# Fitting a helical minibinder to an ABC transporter domain

A protein surface that mixes exposed hydrophobic side chains with charges and free backbone groups poses a chemical problem: a binder must cover the greasy parts without stranding polar atoms away from water. The site considered here, on a bacterial ABC transporter domain-containing protein, was such a surface.

Target sequence: MKNKNSNTKIQLKSISKYFKVEGRNKLVLDRVSFDVKEGELVGIVGPSGCGKSTLLNIIAGLIEQDKGAVKISAIPWEKRLGRISYMQQKDLLFPWRSVLDNAILGLEINGMFRDDARQKAIGIIDTFGLRGFENQYPFTLSGGMRQRLAFLRTVLLDQDILLLDEPFGALDNFTRVKMREWLQSLWESFNKTIILVTHDIDEALFLSDRVYVFSKRPGRIALEQVVNLKRPRDRKIVISQRFMKMKKRLLERLFYE

Starting 83-residue minibinder: MSEEEKRRKLIDEIADEILEFVFRNSGIRPPKRPSEFRKLASSDNPREAELAKRALRILLKDVAETEPELREEAEEILESLEE

Predicted complex (target, then binder):
């Protein structure tokens, strides 16, 4: 399917955000503008503390920007309920709930009866590599399995837009490579619009259609890189000349920040 | 740490988890403090109020079943949501 270029799904126009620190207004985001098309995966990289999580919180409606505008599709904001899923680095799994019952929490909160929610989760749990673990508890799972459970919980909400904030940041390098390949397969199956925040340039280039480099605080868009790599991508792509050229460009820009 | 302080800390932790999951996945603006989550359950916005109450009921019921020391406080909070 190659129709990712028609409709703007998320639009940011000149987003600025301040926070008060010791009586001073400190600028964290400075006139950030970009868009995300329907079905597109856009990556964001940048120095620690540059405002990437603040930006995701603004898009999700968890914080209000001080200047500029956020538009999410052509639909008024009050009709956006159920259209944004947000997955942060911490898996937020409840230790007293089983794998299955962790997965269905969002469905229950939205009013689905527990047994119906469980059946829905069972119907797709194998895609997440969790078949046979339904009645086990989070402490029995590896880090990668815990992250796949957090993804299952998120996907079960069936939202159009997915915000990922360092989703693999707590995992070792080997597991991260496996999780990227797995996420690509999952994403191709579900046709979501995604914004991915990561510190890992390989991750950003491997997963994304476009990558934005943010400056150091206050965060600005320093660079936009279109990722012209055929999908599906395999792990060998990271040593290809095209990939390495883009990686060099992003690294050089990040070094000046 | 006193038993009352441990209970308050647990309830605050439950509120934090509810905030992170519910608000991040619903696009509803969270209160600035987890302890103010009860105010969201009384919001004039019917969708916000219903989501907050349902989330609290589910999670507090789990606490009441798994943490006997906190059952009374969890049940007290649950009763206040029925108003």
């Amino acid at each position: 399917m190659k129709n990712k270029n028609s409709n703007t799904k998320i639009q940011l126009k000149s987003i600025s955000k301040y926070f008060k620190v010791e009586g001073r207004n400190k600028l964290v985001l400075d006139r950030v503008s970009f868009d995300v098309k329907e079905g597109e995966l856009v990556g964001i990289v940048g120095p620690s503390g540059c405002g990437k999580s603040t930006l995701l919180n603004i898009i999700a409606g968890l914080i209000e920007q001080d200047k500029g505008a956020v538009k999410i599709s052509a639909i008024p904001w009050e009709k956006r309920l159920g259209r944004i899923s947000y997955m942060q680095q911490k898996d937020l799994l409840f230790p007293w709930r089983s794998v299955l019952d962790n997965a269905i929490l969002g469905l229950e909160i939205n009013g689905m009866f527990r047994d119906d929610a469980r059946q829905k989760a069972i119907g797709i749990i194998d895609t997440f590599g969790l078949r046979g673990f339904e009645n086990q508890y989070p402490f029995t799972l590896s880090g990668g399995m815990r992250q796949r459970l957090a993804f299952l919980r998120t996907v079960l909400l069936d939202q159009d837009i997915l915000l990922l904030d360092e989703p693999f940041g707590a995992l070792d390098n080997f597991t991260r490579v496996k999780m990227r390949e797995w996420l690509q397969s999952l994403w191709e199956s579900f046709n979501k619009t995604i914004i991915l925040v990561t510190h890992d340039i390989d991750e950003a280039l491997f997963l994304s259609d476009r990558v934005y480099v943010f400056s150091k605080r206050p965060g600005r868009i320093a660079l936009e890189q279109v990722v012209n790599l055929k999908r599906p991508r395999d792990r060998k792509i990271v040593i290809s000349q095209r990939f390495m050229k883009m990686k060099k460009r992003l690294l050089e820009r990040l070094f000046y920040e | 740490m006193s038993e009352e302080e441990k209970r308050r800390k647990l309830i605050d932790e439950i509120a934090d988890e509810i905030l992170e999951f519910v608000f991040r996945n619903s696009g509803i603006r969270p209160p600035k403090r987890p302890s103010e989550f009860r105010k969201l359950a009384s919001s004039d916005n019917p969708r916000e109020a219903e989501l907050a109450k349902r989330a609290l009921r589910i999670l507090l019921k789990d606490v009441a079943e798994t943490e006997p020391e906190l059952r009374e406080e969890a049940e007290e909070i649950l009763e206040s949501l029925e108003e």

All structures and effects on binding were computed predictions, not measurements. Each variant was made from the template, meaning the best design up to that point, and all substitutions were in the binder.

## Phe21Gln/Arg47Met

Phe21, in binder helix 1, lay against target Leu105, Gly106, Ile109 and Arg153, while Arg47, in helix 3, touched target Leu81. With Phe21Gln/Arg47Met, the design was predicted to rank below the template as a binder.

No reliable bound structure emerged. Placing a polar amide in a largely nonpolar pocket was a plausible cause, although the effects of the two substitutions could not be separated.

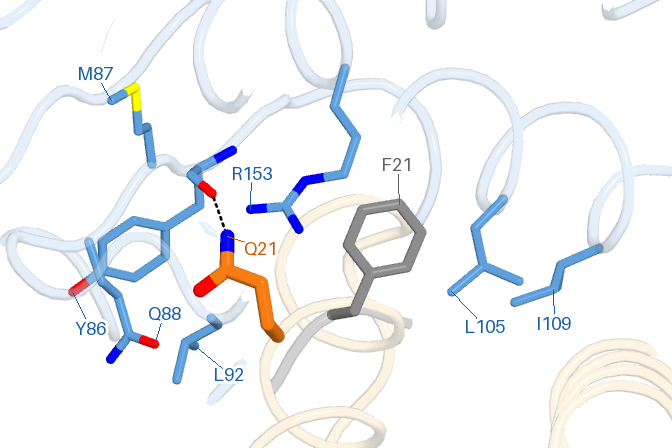
Phe21Gln near target Leu105, Ile109 and Arg153, with the old side chain gray, the new one orange and target residues blue. Here and below, any dashes link polar atoms that lie close in one sampled model; the text counts only contacts that most of the models share.

## Ile58His

Ile58, in helix 3, rested on target Glu108 and Ile109. When the binder was altered by Ile58His, its predicted grip loosened.

The variant could not be placed on the target with confidence. A flat, polar imidazole probably made a poor replacement for a branched hydrocarbon.

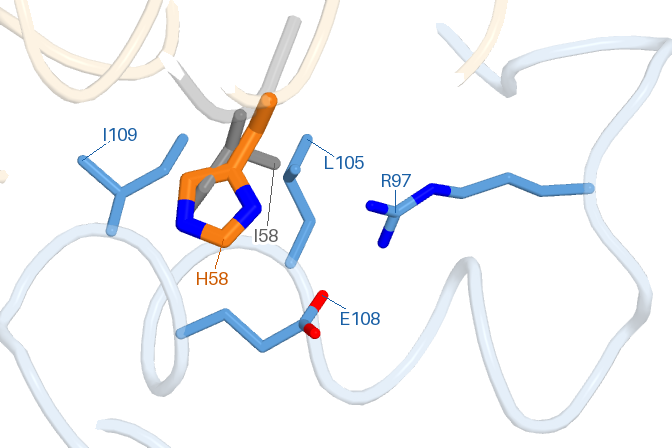
Ile58His beside target Arg97, Leu105, Glu108 and Ile109.

## Ala55Val

Ala55, in helix 3, also touched target Ile109. With Ala55Val, recognition of the target was expected to continue essentially unaltered.

Valine kept that contact, so the position apparently had room for extra methyl groups but gained little from them.

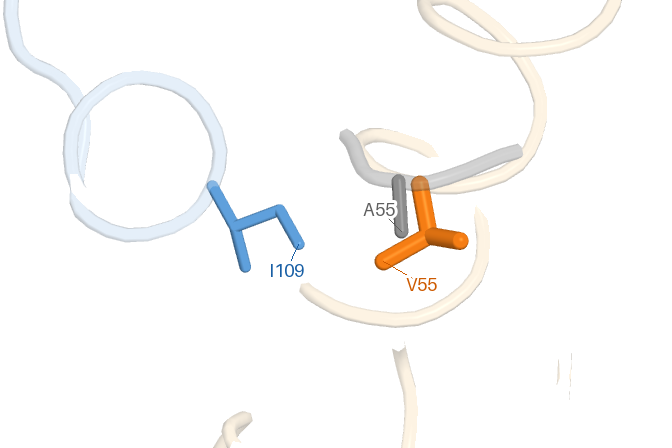
Ala55Val beside target Ile109.

## Arg24Lys/Asn25Met

In helix 1, Arg24 hydrogen-bonded to target Asn57, Tyr86 and Gln88, while Asn25 bonded to the backbone of target Tyr86 and touched Leu157. Introduced into the template, Arg24Lys/Asn25Met produced no net change in predicted binding.

Lysine kept the bond to target Gln88 and lay against Leu62, whereas methionine only grazed the surface. The lost hydrogen bonds may have been worth little more than bonds to water.

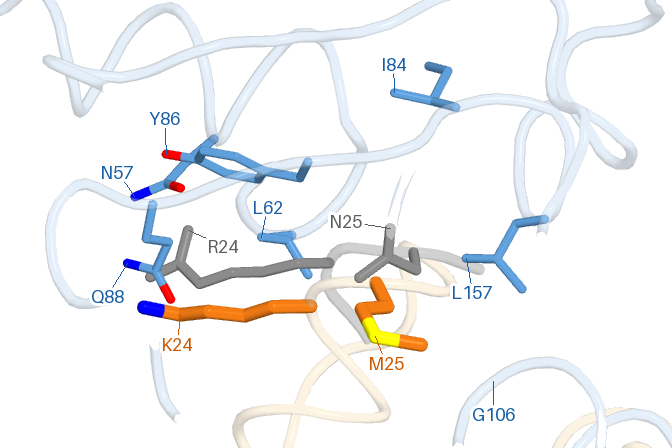
Arg24Lys/Asn25Met near target Asn57, Leu62, Tyr86, Gln88 and Leu157.

## Phe21Ser

Phe21Ser removed the ring lying between target Leu105, Gly106, Ile109 and Arg153. The variant likely ranked below the template in computed binding.

Its position on the target was uncertain. Because this substitution stood alone, it suggested that the pocket needed nonpolar bulk that serine could not supply.

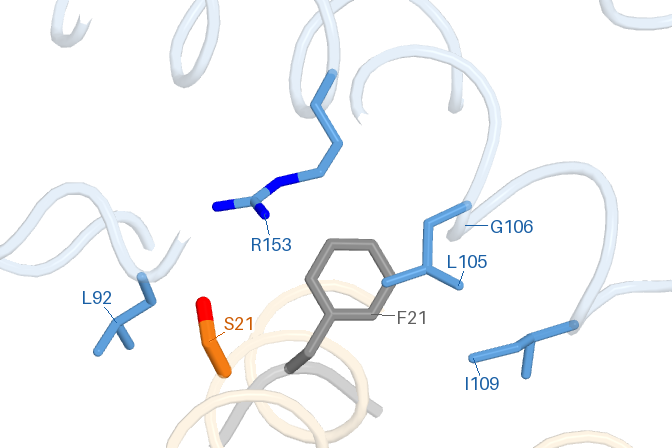
Phe21Ser among target Leu92, Leu105, Gly106, Ile109 and Arg153.

## Glu20Ala

Glu20, in helix 1, hydrogen-bonded to target Gln88 and leaned on Leu92. The binder was altered by Glu20Ala, and its modelled grip stayed much as it was.

Alanine made no lasting contact, which implied that the glutamate's interactions were dispensable in this template.

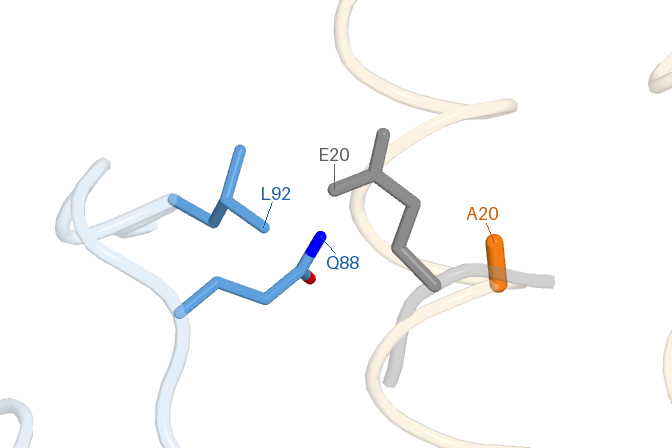
Glu20Ala near target Gln88 and Leu92.

## Leu59Ala

Leu59, in helix 3, met target Phe94. After Leu59Ala, recognition was predicted to remain about the same.

Alanine no longer reached the target, while binder Ser26 gained a backbone hydrogen bond to target Gly82. Either the leucine contributed little here or the new bond offset its loss.

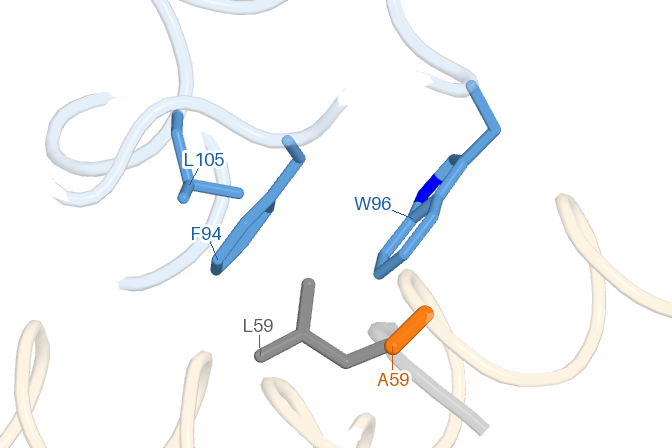
Leu59Ala near target Phe94, Trp96 and Leu105.

## Arg24Ile

Besides its hydrogen bonds, binder Arg24 laid its side chain along target Tyr86 and Gln88. Arg24Ile produced no net change in computed binding.

Isoleucine nestled against target Leu62, Tyr86 and Gln88. Nonpolar contact could apparently stand in for the arginine's polar network.

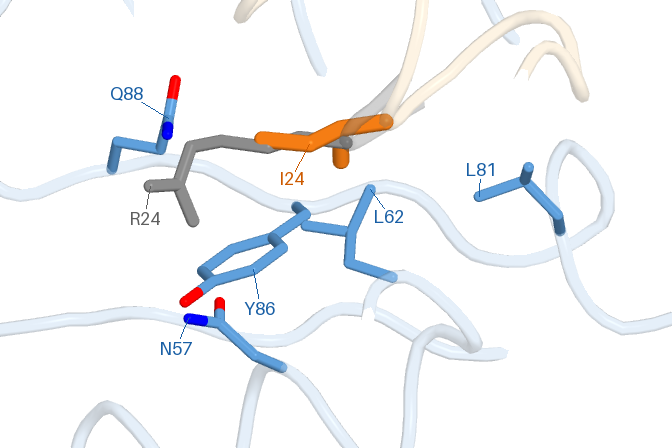
Arg24Ile among target Asn57, Leu62, Tyr86 and Gln88.

## Glu17Asp/Glu20Arg

In helix 1, Glu17 touched target Phe94, and Glu20 engaged target Gln88 and Leu92. With Glu17Asp/Glu20Arg, the binder was predicted to rank alongside the template.

Aspartate touched target Leu92, and arginine found no stable partner. Tolerance of a charge reversal again suggested that position 20 was peripheral.

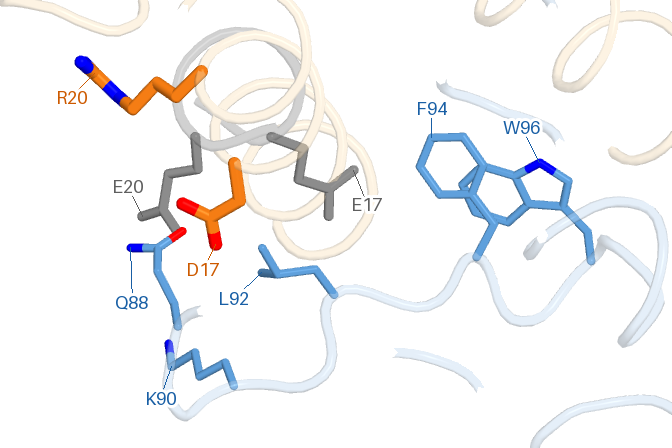
Glu17Asp/Glu20Arg near target Gln88, Lys90, Leu92 and Phe94.

## Asp62Pro

Binder Asp62, in helix 3, lay against target Trp96, hydrogen-bonded to it and formed a salt bridge with Arg97. Asp62Pro left the predicted grip about as it was.

Proline kept only the packing against Trp96, which binder Val63 now joined. This nonpolar contact may have balanced the lost polar bonds.

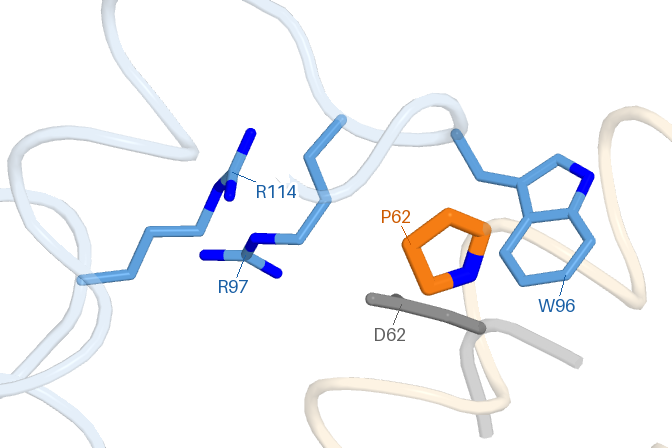
Asp62Pro near target Trp96, Arg97 and Arg114.

## Arg54Lys

Arg54, in helix 3, hydrogen-bonded to the backbone of target Ile109 and covered that residue and Gly111. With Arg54Lys, recognition was expected to deteriorate.

No dependable model of the complex resulted. Since lysine preserved the charge, the reach and hydrogen-bonding geometry of the flat guanidinium group probably mattered.

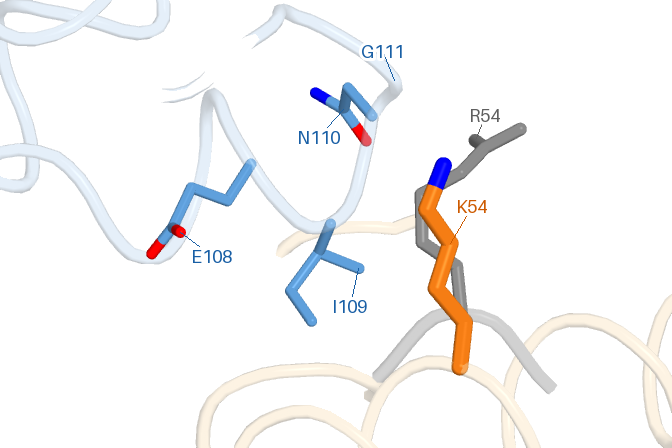
Arg54Lys beside target Glu108, Ile109, Asn110 and Gly111.

## Asp62Glu

Asp62Glu added a methylene to the binder acid that engaged target Trp96 and Arg97. Introduced into the template, still the starting design, it produced a gain in predicted binding.

Glutamate retained those interactions and added a salt bridge to target Arg114, while binder Leu59 settled against target Trp96, Arg97 and Leu105. The longer reach and added packing seemed to outweigh some contacts lost from helix 1. This variant became the template.

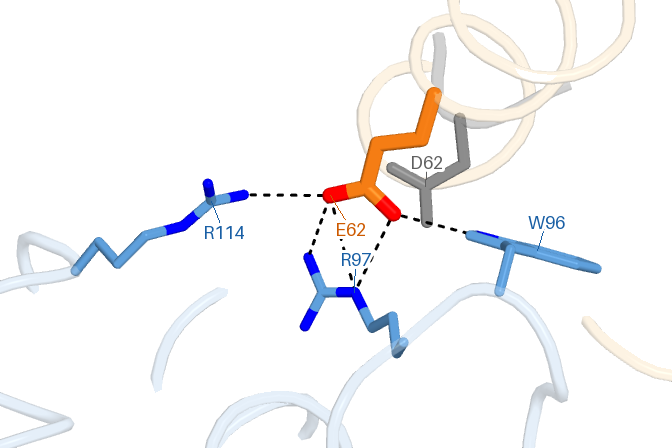
Asp62Glu beside target Trp96, Arg97 and Arg114.

## Glu20Asp/Phe21Trp

Binder Glu20 now paired with target Lys90 and touched Leu92, while Phe21 occupied its pocket beside target Ile109. With Glu20Asp/Phe21Trp, the design was predicted to rank below the template as a binder.

Aspartate lost the salt bridge. Tryptophan left target Leu105, Gly106 and Ile109, lying instead against Arg153, Thr154 and Leu157 and bonding to the Tyr86 backbone. The indole may have been too large for the original pocket, although the shorter acid could have contributed.

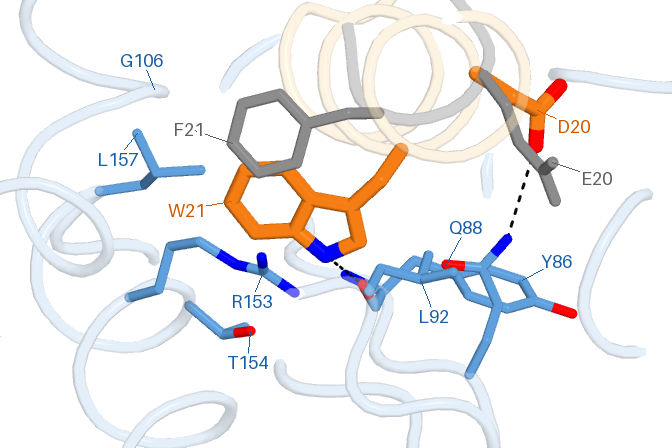
Glu20Asp/Phe21Trp near target Tyr86, Gln88, Arg153, Thr154 and Leu157.

## Phe23Ala/Pro30Leu

Phe23, in helix 1, only brushed target Leu62, and Pro30, in the following loop, had no persistent contact. The binder was altered by Phe23Ala/Pro30Leu, and its modelled grip tightened.

Ala23 remained marginal, but Leu30 packed against target Leu62 and formed a backbone-to-backbone hydrogen bond with it. Replacing proline frees the backbone and restores an amide hydrogen, which may have allowed this pairing, though neither substitution was tested alone. Both were carried forward.

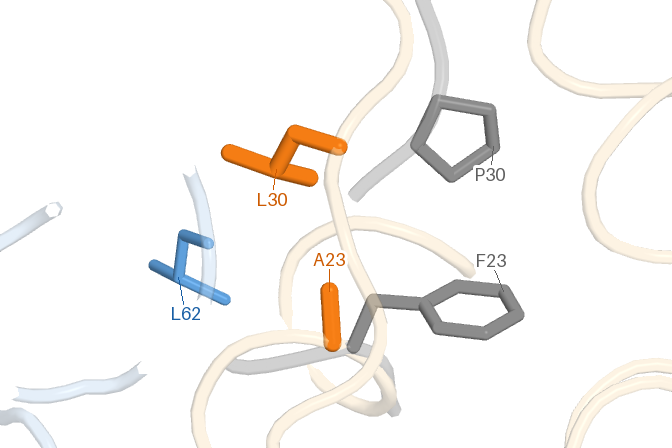
Phe23Ala/Pro30Leu beside target Leu62.

## Glu17Gln/Val63Ala

In this template, Glu17 formed a salt bridge with target Lys90, and Val63, in helix 3, touched target Trp96. With Glu17Gln/Val63Ala, recognition was predicted to deteriorate sharply.

Glutamine lost the salt bridge and merely skimmed target Phe94, while alanine still touched Trp96. Binder Leu30 also lost its backbone bond to target Leu62. The missing charge, thinner cover on the tryptophan and the disturbed loop could each have contributed.

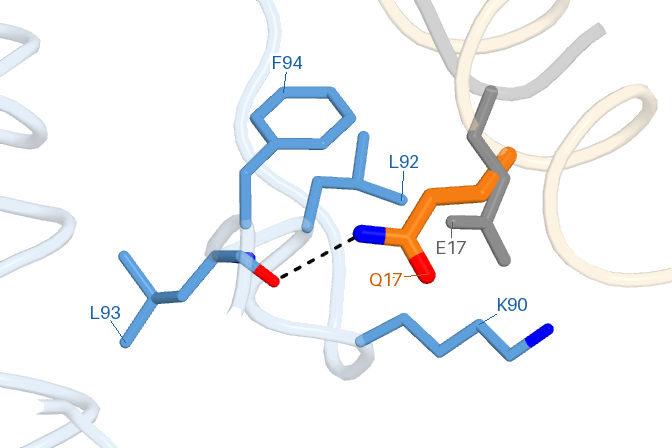
Glu17Gln near target Lys90, Leu92, Leu93 and Phe94.

## Arg24Tyr

Binder Arg24 now lay against target Leu62, Tyr86 and Gln88, with a backbone bond to Tyr86 and a hydrogen bond to Gln88. Introduced into the template, Arg24Tyr produced a gain in computed binding.

Tyrosine touched the same residues without those bonds, and binder Glu20 replaced Glu17 as the partner of target Lys90. Isoleucine had made similar contacts without benefit in an earlier template, so contacts alone did not explain the gain; perhaps the broad ring covered the patch better. The substitution was kept.

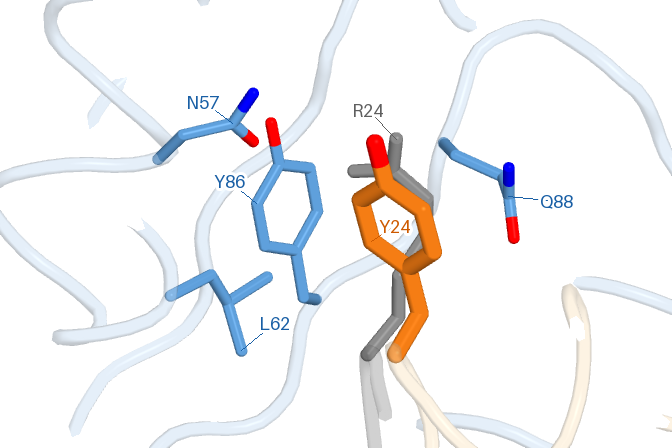
Arg24Tyr among target Asn57, Leu62, Tyr86 and Gln88.

## What the target asked of a binder

The best design carried Phe23Ala/Arg24Tyr/Pro30Leu/Asp62Glu. It ranked far above the start in predicted binding, and its interface was modelled with confidence.

Final sequence: MSEEEKRRKLIDEIADEILEFVAYNSGIRLPKRPSEFRKLASSDNPREAELAKRALRILLKEVAETEPELREEAEEILESLEE

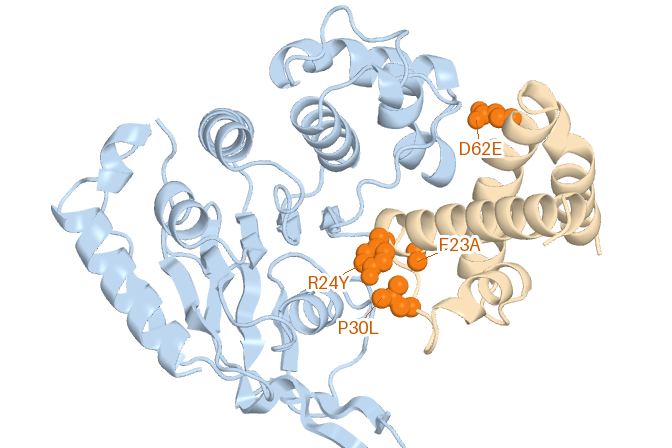
The final complex, with the target pale blue, the binder pale orange and the side chains that differ from the start as orange spheres.

The predictions favored a core built around target Ile109 and its neighbors, with phenylalanine at binder position 21, arginine at 54 and isoleucine at 58. On one flank, they favored glutamate at 62, long enough to reach target Arg97 and Arg114, with binder Leu59 and Val63 against target Trp96. On the other, they favored tyrosine at 24 and leucine at 30 against target Leu62, the leucine tested only together with alanine at 23. An acid at 17 or 20 near target Lys90 may also have helped, although position 20, like 25, 55 and 59, tolerated change in the starting design.

The predictions argued against serine at 21, histidine at 58 and lysine at 54. Paired substitutions also cast doubt on glutamine or tryptophan at 21, and argued strongly against neutralizing position 17 while shrinking position 63.